The target is a DUF7718 domain-containing protein from Micromonosporaceae.

Target sequence: MGKRPGKPKVGELADMTIRPPEPEPYELPPPDECEEIEGWVGLSDEDELRTRFMLWQDRYMVDFAIMQLARASGRWIQVARIDTCHRHVHRHQLSRDSPEDEHGTVYPLEAIPADGGWEVVDRWYDESLTLMQNEWQTYLGRWNGDRP

Starting binder: KKKKKKRFFVERRLDEASVSDPEELKEKIKKAAEEFFKDRGLEILSLKAIVRPVVTADGKIVYRFIFIFTIDEDDLEEAKEALRRFAAEAIRQR

Predicted complex (target, then binder):
């Protein structure tokens, strides 16, 4: 297969457009148009969720991370998280036995589309807070090596 | 050098059985938080308090108490530390 000729013919352009275009990837708005908001949710004396989310135009939640932290050996350590990195909503289950593995076991939850992606992010933020508040003891048990 | 406002929040979840008057408890916690920051010399530019009932997967009702703070950016790290201590104390008072 040699080099392509100079400018493609009209038919070649039509061929390049015959296949459906790849969906545009979900991209965050410019950072200077966003506000990052941090917070946390208390679970127990030794356990909390720490959250951050990004608001665009003081209206749209476009990104978040929710981290479950537990106090162990005088430190706060991450047990699990749900975030919107890499154009997906993912849940991460960490393990005491693998402290260097910042990703743990990854469970994909939903892809974030380019069109209307903020609606997916906003819905999953509420669902993730609810899920993690309900399941934090299970996730802590898994972190600690307990059976699921 | 610019003064900037930063927002952050704390949320607590309490079972419906643990809360007789959620609006009253919301206001009580709001006042306690304001006093806690005042005792530490931290100014709260704004504090919004919200309580929302939600139904859990097992059909029980919990109250989500949400407190949204607006703080001077220069005070943000001290405010977060104070708020973390306040939140830990509030959990113990459930």
């Amino acid at each position: 297969m040699g080099k392509r000729p100079g400018k493609p013919k009209v038919g070649e352009l039509a061929d390049m457009t015959i296949r459906p275009p790849e969906p545009e990837p979900y991209e965050l708005p410019p950072p200077d148009e966003c506000e990052e908001i941090e917070g946390w949710v208390g679970l127990s004396d030794e356990d909390e969720l720490r959250t951050r989310f990004m608001l665009w135009q003081d209206r749209y939640m476009v990104d978040f991370a929710i981290m479950q932290l537990a106090r162990a050996s005088g430190r706060w350590i991450q047990v699990a998280r749900i975030d919107t990195c890499h154009r997906h909503v993912h849940r991460h289950q960490l393990s005491r036995d693998s402290p260097e593995d910042e990703h743990g076991t990854v469970y994909p939850l939903e892809a974030i589309p380019a069109d209307g992606g903020w609606e997916v992010v906003d819905r999953w933020y509420d669902e993730s807070l609810t899920l993690m508040q309900n399941e934090w003891q299970t996730y802590l048990g898994r972190w600690n090596g307990d059976r699921p | 050098k610019k003064k900037k406002k930063k927002r952050f929040f704390v949320e607590r979840r309490l079972d419906e059985a643990s809360v007789s008057d959620p609006e009253e408890l919301k206001e009580k916690i709001k006042k306690a938080a304001e006093e806690f920051f005042k005792d530490r010399g931290l100014e709260i530019l704004s504090l919004k308090a919200i309580v929302r009932p939600v139904v859990t997967a097992d059909g029980k009702i919990v109250y989500r108490f949400i407190f949204i703070f607006t703080i001077d950016e220069d005070d943000l790290e001290e405010a977060k530390e104070a708020l973390r201590r306040f939140a830990a104390e509030a959990i113990r008072q459930r």

Every structure and change in binding described here is a computed prediction, not a measurement.

## Trial 1

How does Arg13Val/Ala17Ser, in the binder's first strand and a nearby loop, compare with the starting design?

Result: It is predicted to improve binding greatly and becomes the current lead. Arg13 only grazes target Thr130 and Gln133, whereas Val13 packs against target Leu129 and Thr130 and makes a backbone hydrogen bond to Gln133. Binder Glu11 also gains a hydrogen bond to target Tyr125. Position 17 has no steady contact either way, so a compact side chain fitting against the target helix is the likelier cause, though it is not tested alone.

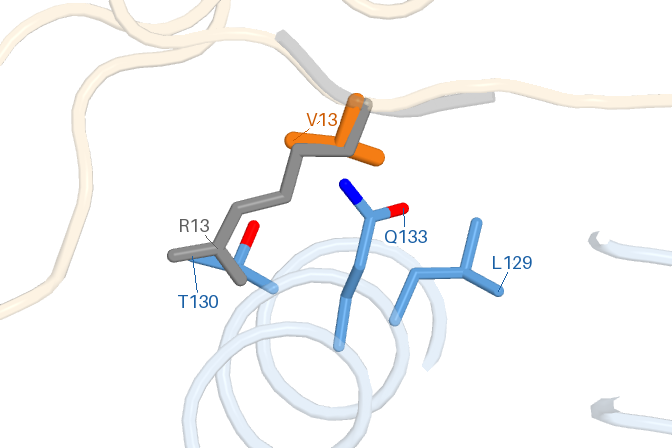
Arg13Val beside target Leu129, Thr130 and Gln133, with the old side chain gray, the new one orange and target residues blue. In every panel, a dashed line is a polar contact in that particular model; some don't hold up in repeat predictions, and the text doesn't count them.

## Trial 2

What happens with Glu11Asp in the first strand and Leu83Phe in the second helix?

Result: The design ranks far worse, with no reliable bound pose. In the current lead, Glu11 pairs with the backbone of target Trp40 and hydrogen-bonds to target Tyr125, while Leu83 rests on Trp40. Aspartate may be too short, or phenylalanine too bulky.

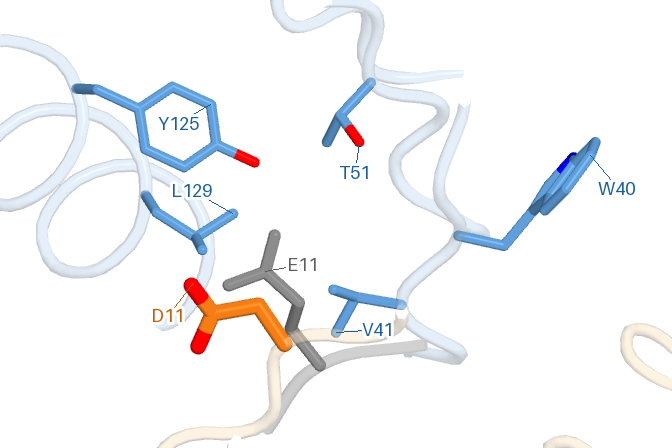
Glu11Asp with target Trp40, Tyr125 and Leu129.

## Trial 3

How does the binder fare with Glu11Ile/Val13His/Val54Arg, across its first two strands?

Result: It comes out far behind in the prediction, again without a dependable pose. The original residues all meet the target helix spanning Tyr125 to Gln133. Isoleucine cannot form Glu11's side-chain hydrogen bond, and larger polar residues may fit poorly where the valines sit.

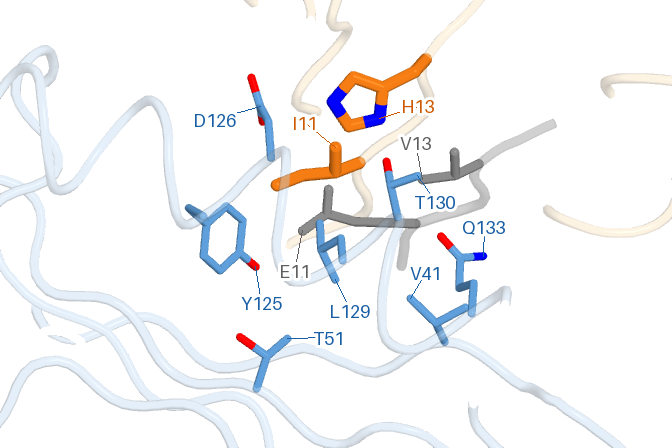
Glu11Ile and Val13His near target Tyr125, Leu129, Thr130 and Gln133.

## Trial 4

What do Phe9Val and Val54Ile, in the first and second strands, do?

Result: The pair ranks better and becomes the current lead. Val9 keeps the backbone hydrogen bonds to target Glu38 and Trp40 and still packs on target Phe53. Ile54 lies against target Asp126, as valine did. The contacts change too little to explain the gain, although both new residues are β-branched and suit strands.

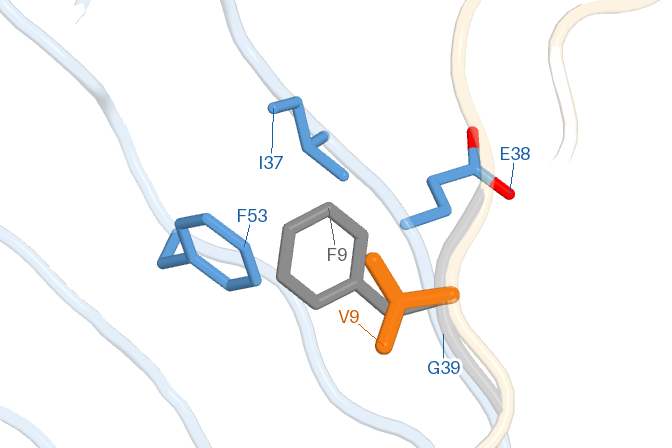
Phe9Val beside target Ile37, Glu38 and Phe53.

## Trial 5

Does Phe8Met/Ala88Leu, in the first strand and second helix, change the prediction?

Result: It ranks about the same, and the current lead stays. Met8 keeps phenylalanine's contact with target Trp40 but not with Glu38. Leu88 reaches target Ser44 and Asp45, where alanine barely met the surface, while binder Ile91 loses Ser44. Gains and losses may cancel.

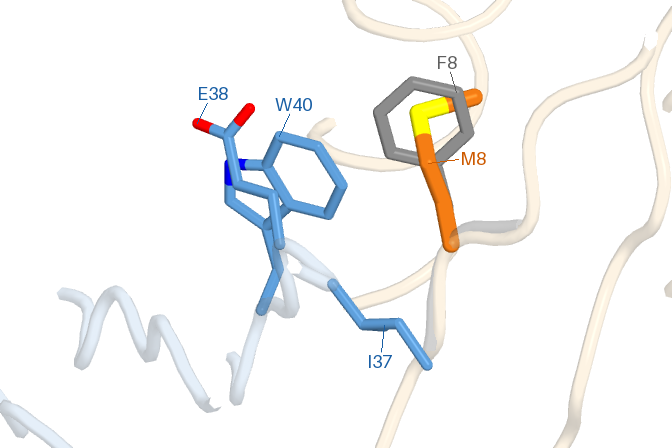
Phe8Met near target Glu38 and Trp40.

## Trial 6

What is expected of Glu11Asp/Lys80Glu/Ile91Phe?

Result: These replacements are predicted to impair binding severely. Asp11 keeps the backbone pairing but loses target Tyr125. On the second helix, Lys80's salt bridge to target Glu38 gives way to a pair of nearby negative charges, and Phe91 loses isoleucine's packing on target Gly42, Leu43 and Ser44. Any of these could contribute.

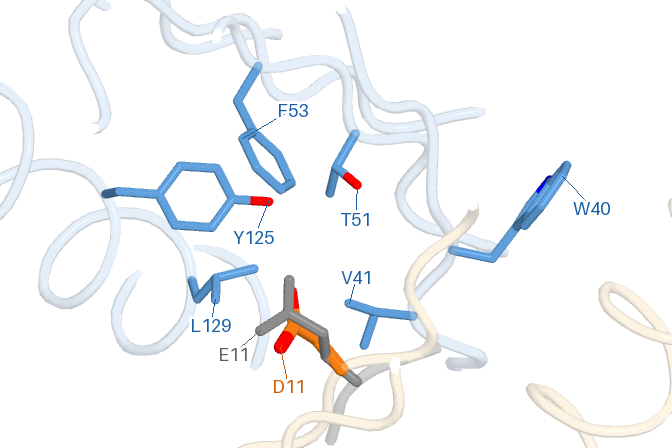
Glu11Asp among target Trp40, Tyr125 and Leu129.

## Trial 7

How does Ala88Leu/Ile91Ala/Gln93Met, near the binder's C-terminus, compare?

Result: It comes out ahead in the prediction and is carried forward as the current lead. Leu88 packs on target Ser44 and Asp45, Ala91 retains only target Gly42, and position 93 has no steady contact before or after. Since Ala88Leu brought no net gain alongside Phe8Met, leucine may work best with a smaller neighbor one helical turn away, but no replacement is isolated.

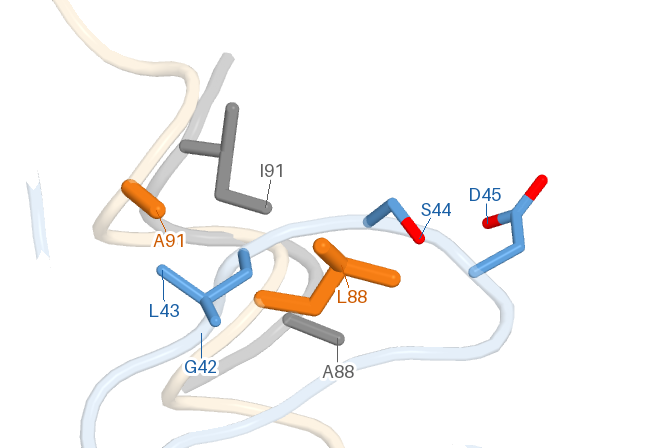
Ala88Leu and Ile91Ala along target Gly42, Leu43, Ser44 and Asp45.

## Trial 8

What follows from Val10Leu in the first strand together with Lys80Ala?

Result: The design ranks far worse. Leu10 packs on target Trp40, which valine only brushed, but Ala80 gives up both the salt bridge to target Glu38 and lysine's contact with Trp40. Binder Leu88 also loses its target contacts. The missing lysine is a plausible cause, as is crowding by Leu10.

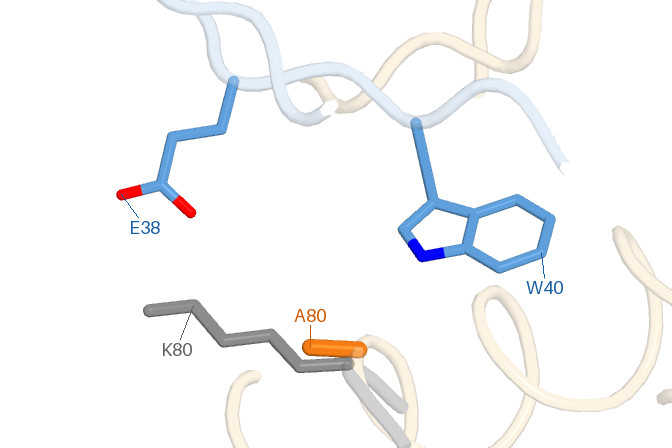
Lys80Ala with target Glu38 and Trp40.

## Trial 9

How does the first strand respond to Arg7Ile/Val9Lys?

Result: Binding is predicted to be impaired. Ile7 hardly reaches the target, forfeiting arginine's salt bridges to target Glu35 and Asp58. Lys9 keeps valine's contacts and adds hydrogen bonds to target Thr51 and Tyr125. These may not repay the lost charge pairs, or the cost of placing a charge near target Ile37 and Phe53.

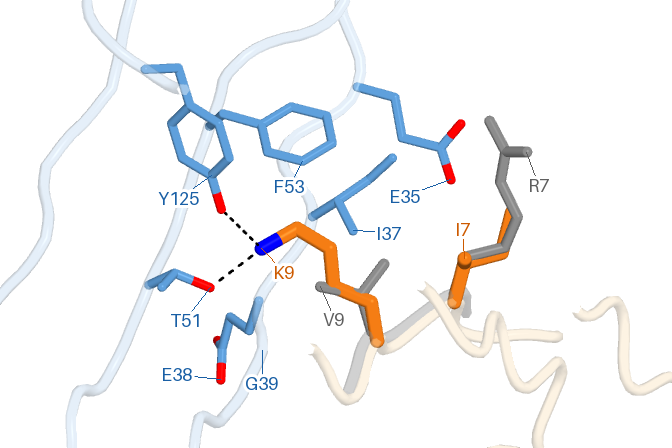
Val9Lys and Arg7Ile near target Glu35, Ile37, Thr51, Phe53 and Tyr125.

## Trial 10

What about Val62Leu in the third strand, with Arg84His/Ala87Phe in the second helix?

Result: The combination falls far behind in the prediction. Leu62 loses a marginal contact with target Thr130. His84 still meets target Trp40, Trp76 and Glu48, and Phe87 lies on Trp40 as alanine did. However, binder Glu11 loses target Tyr125, suggesting that the new rings may shift the fit.

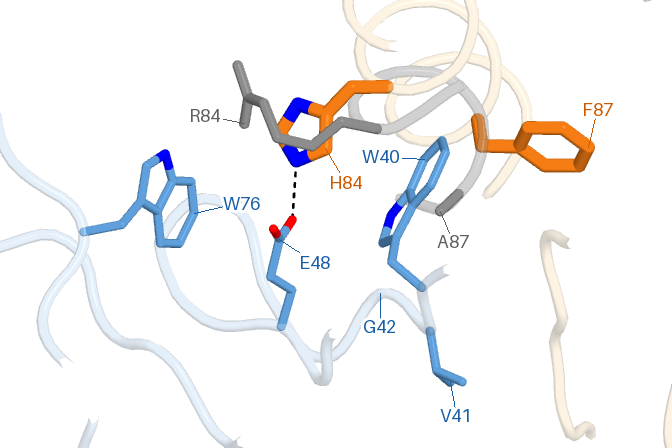
Arg84His and Ala87Phe around target Trp40, Glu48 and Trp76.

## Trial 11

Where does Arg7Trp/Leu83Met rank against the current lead?

Result: It ranks worse. Trp7 packs on target Ile37 and Leu55 but cannot form arginine's salt bridges to target Glu35 and Asp58. Met83 touches target Trp40 as leucine did. As with Arg7Ile, losing the positive charge is a reasonable explanation.

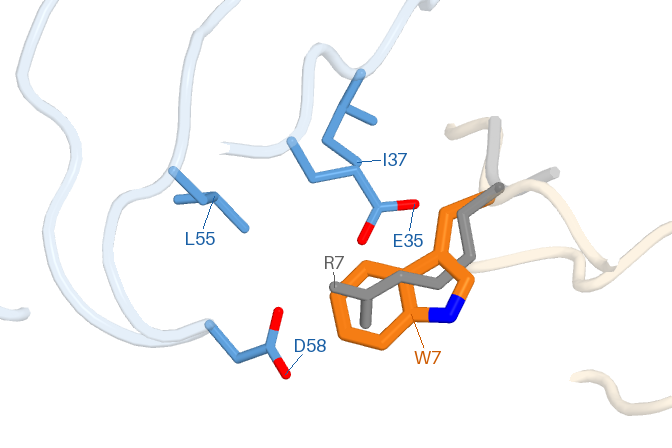
Arg7Trp among target Glu35, Ile37, Leu55 and Asp58.

## Trial 12

What is the effect of Val10Phe with Arg92Gln, at the end of the second helix?

Result: Together they are predicted to impair binding greatly. Neutral Gln92 loses arginine's salt bridge to target Asp45. Phe10, despite its size, only skims target Trp40 and Gly42, and binder residues 8, 9 and 91 each lose some packing. The lost charge or a disturbed fit could be responsible.

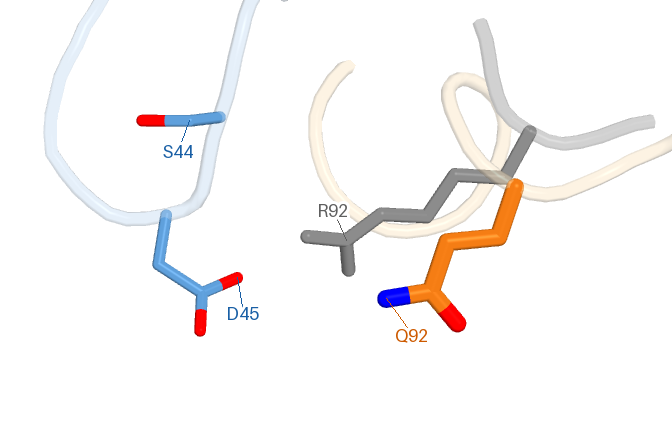
Arg92Gln near target Ser44 and Asp45.

## Trial 13

How does Arg7Lys/Glu11Ala/Arg84Ile fare?

Result: It ranks far worse, and no trustworthy pose emerges. Lys7 preserves the charge that faces target Glu35 and Asp58. Ala11, however, cannot hydrogen-bond to target Tyr125, and Ile84 lacks the reach of the arginine that lies against target Trp40, Glu48 and Trp76. Their separate effects are unknown.

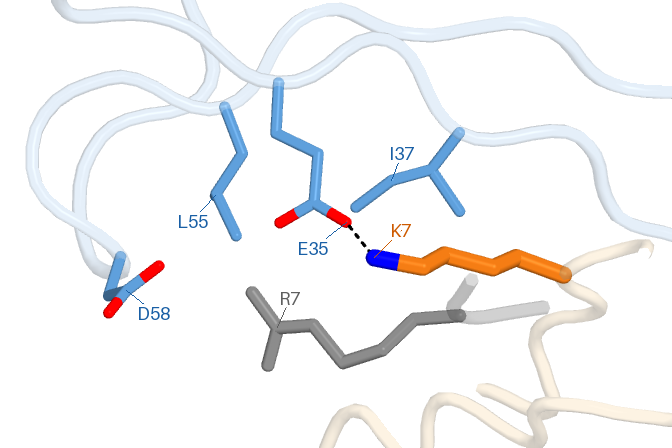
Arg7Lys with target Glu35, Ile37 and Asp58.

## Trial 14

What does the prediction make of Glu11Val/Arg12Leu/Ala87Glu?

Result: The design comes out far behind, with its placement on the target uncertain. Arg12 has only a glancing contact with target Gln133 to lose. More probably, it suffers from removing Glu11's hydrogen bond to target Tyr125, or from putting a charge where Ala87 meets target Trp40.

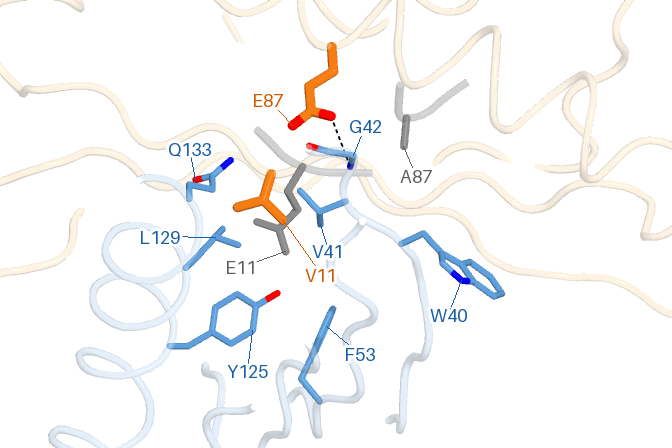
Glu11Val and Ala87Glu near target Trp40, Tyr125 and Leu129.

## Trial 15

What happens with Phe8Leu/Thr56Leu, in the first and second strands?

Result: Predicted binding is essentially unchanged, and the current lead stays. Like methionine earlier, Leu8 keeps target Trp40 and loses Glu38. Leu56 packs on target Glu127 and Thr130, where threonine made only slight contact. Position 8 seems to tolerate different sizable nonpolar side chains.

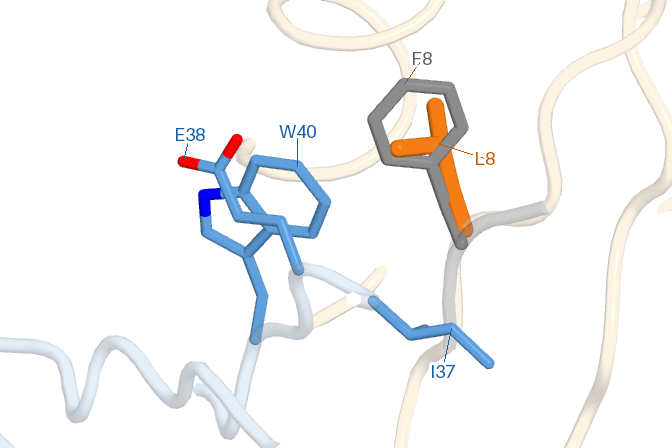
Phe8Leu beside target Glu38 and Trp40.

## Trial 16

How does Val9Ala/Lys80Ile/Ala87Val compare with the current lead?

Result: It ranks far worse. Ala9 keeps the backbone pairing but loses target Ile37, and Ile80 touches target Trp40 without the salt bridge to Glu38. Val87 adds contact with target Val41, yet binder Leu83 loses Trp40 and Arg84 loses target Glu48. The larger residue at 87 may displace the helix, compounding the lost charge pair.

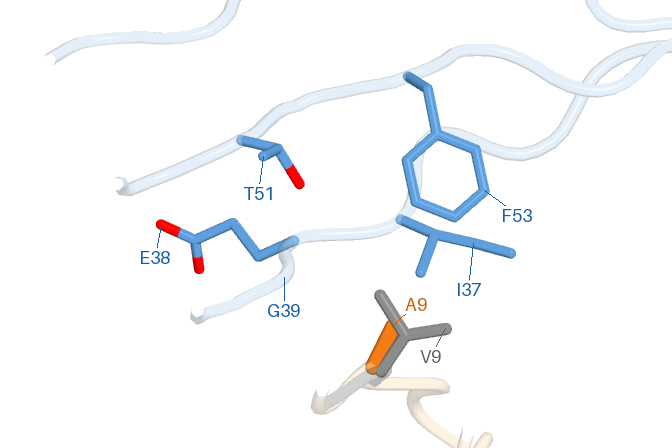
Val9Ala near target Ile37, Glu38 and Phe53.

## The overall best design

The design from trial 7 is the best, ranking far better than the start, with a confidently predicted interface. It carries Phe9Val/Arg13Val/Ala17Ser/Val54Ile/Ala88Leu/Ile91Ala/Gln93Met.

Final sequence: KKKKKKRFVVERVLDESSVSDPEELKEKIKKAAEEFFKDRGLEILSLKAIVRPIVTADGKIVYRFIFIFTIDEDDLEEAKEALRRFALEAARMR

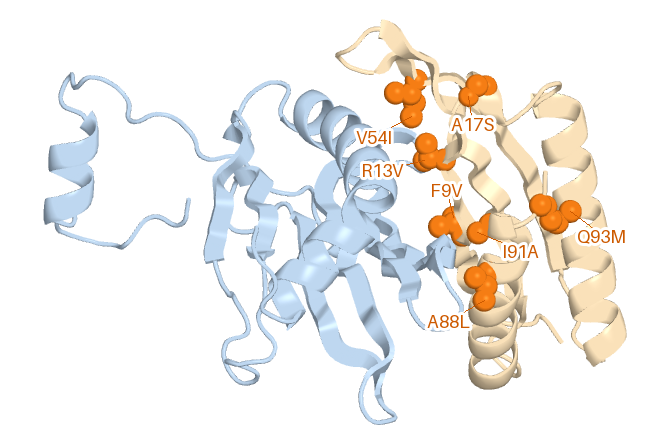
The final complex, with the target pale blue, the binder pale orange and side chains that differ from the start as orange spheres.

## What this target wants

Because replacements always came in groups, these preferences are inferences. The predictions favor a binder strand that pairs with the backbone of target Glu38 and Trp40 through positions 9 and 11. They favor a sizable nonpolar residue at 8, valines at 9, 10 and 13, and Glu11 reaching target Tyr125. Every design that replaces Glu11 ranks far worse.

They also favor positive charges facing the target's acidic residues: Arg7 at Glu35 and Asp58, Lys80 at Glu38, and Arg92 at Asp45. Binder Arg52 and Arg64 pair with target Asp126, where Ile54 also packs, though neither arginine is varied.

On the second helix, the favored arrangement covers target Trp40 with Lys80, Leu83, Arg84 and a small Ala87, then sets Leu88 and Ala91 against the target stretch from Gly42 to Asp45. The predictions argue against removing the salt bridges, shortening Glu11 or making it nonpolar, and enlarging positions 10 or 87, even when the larger side chain adds contact.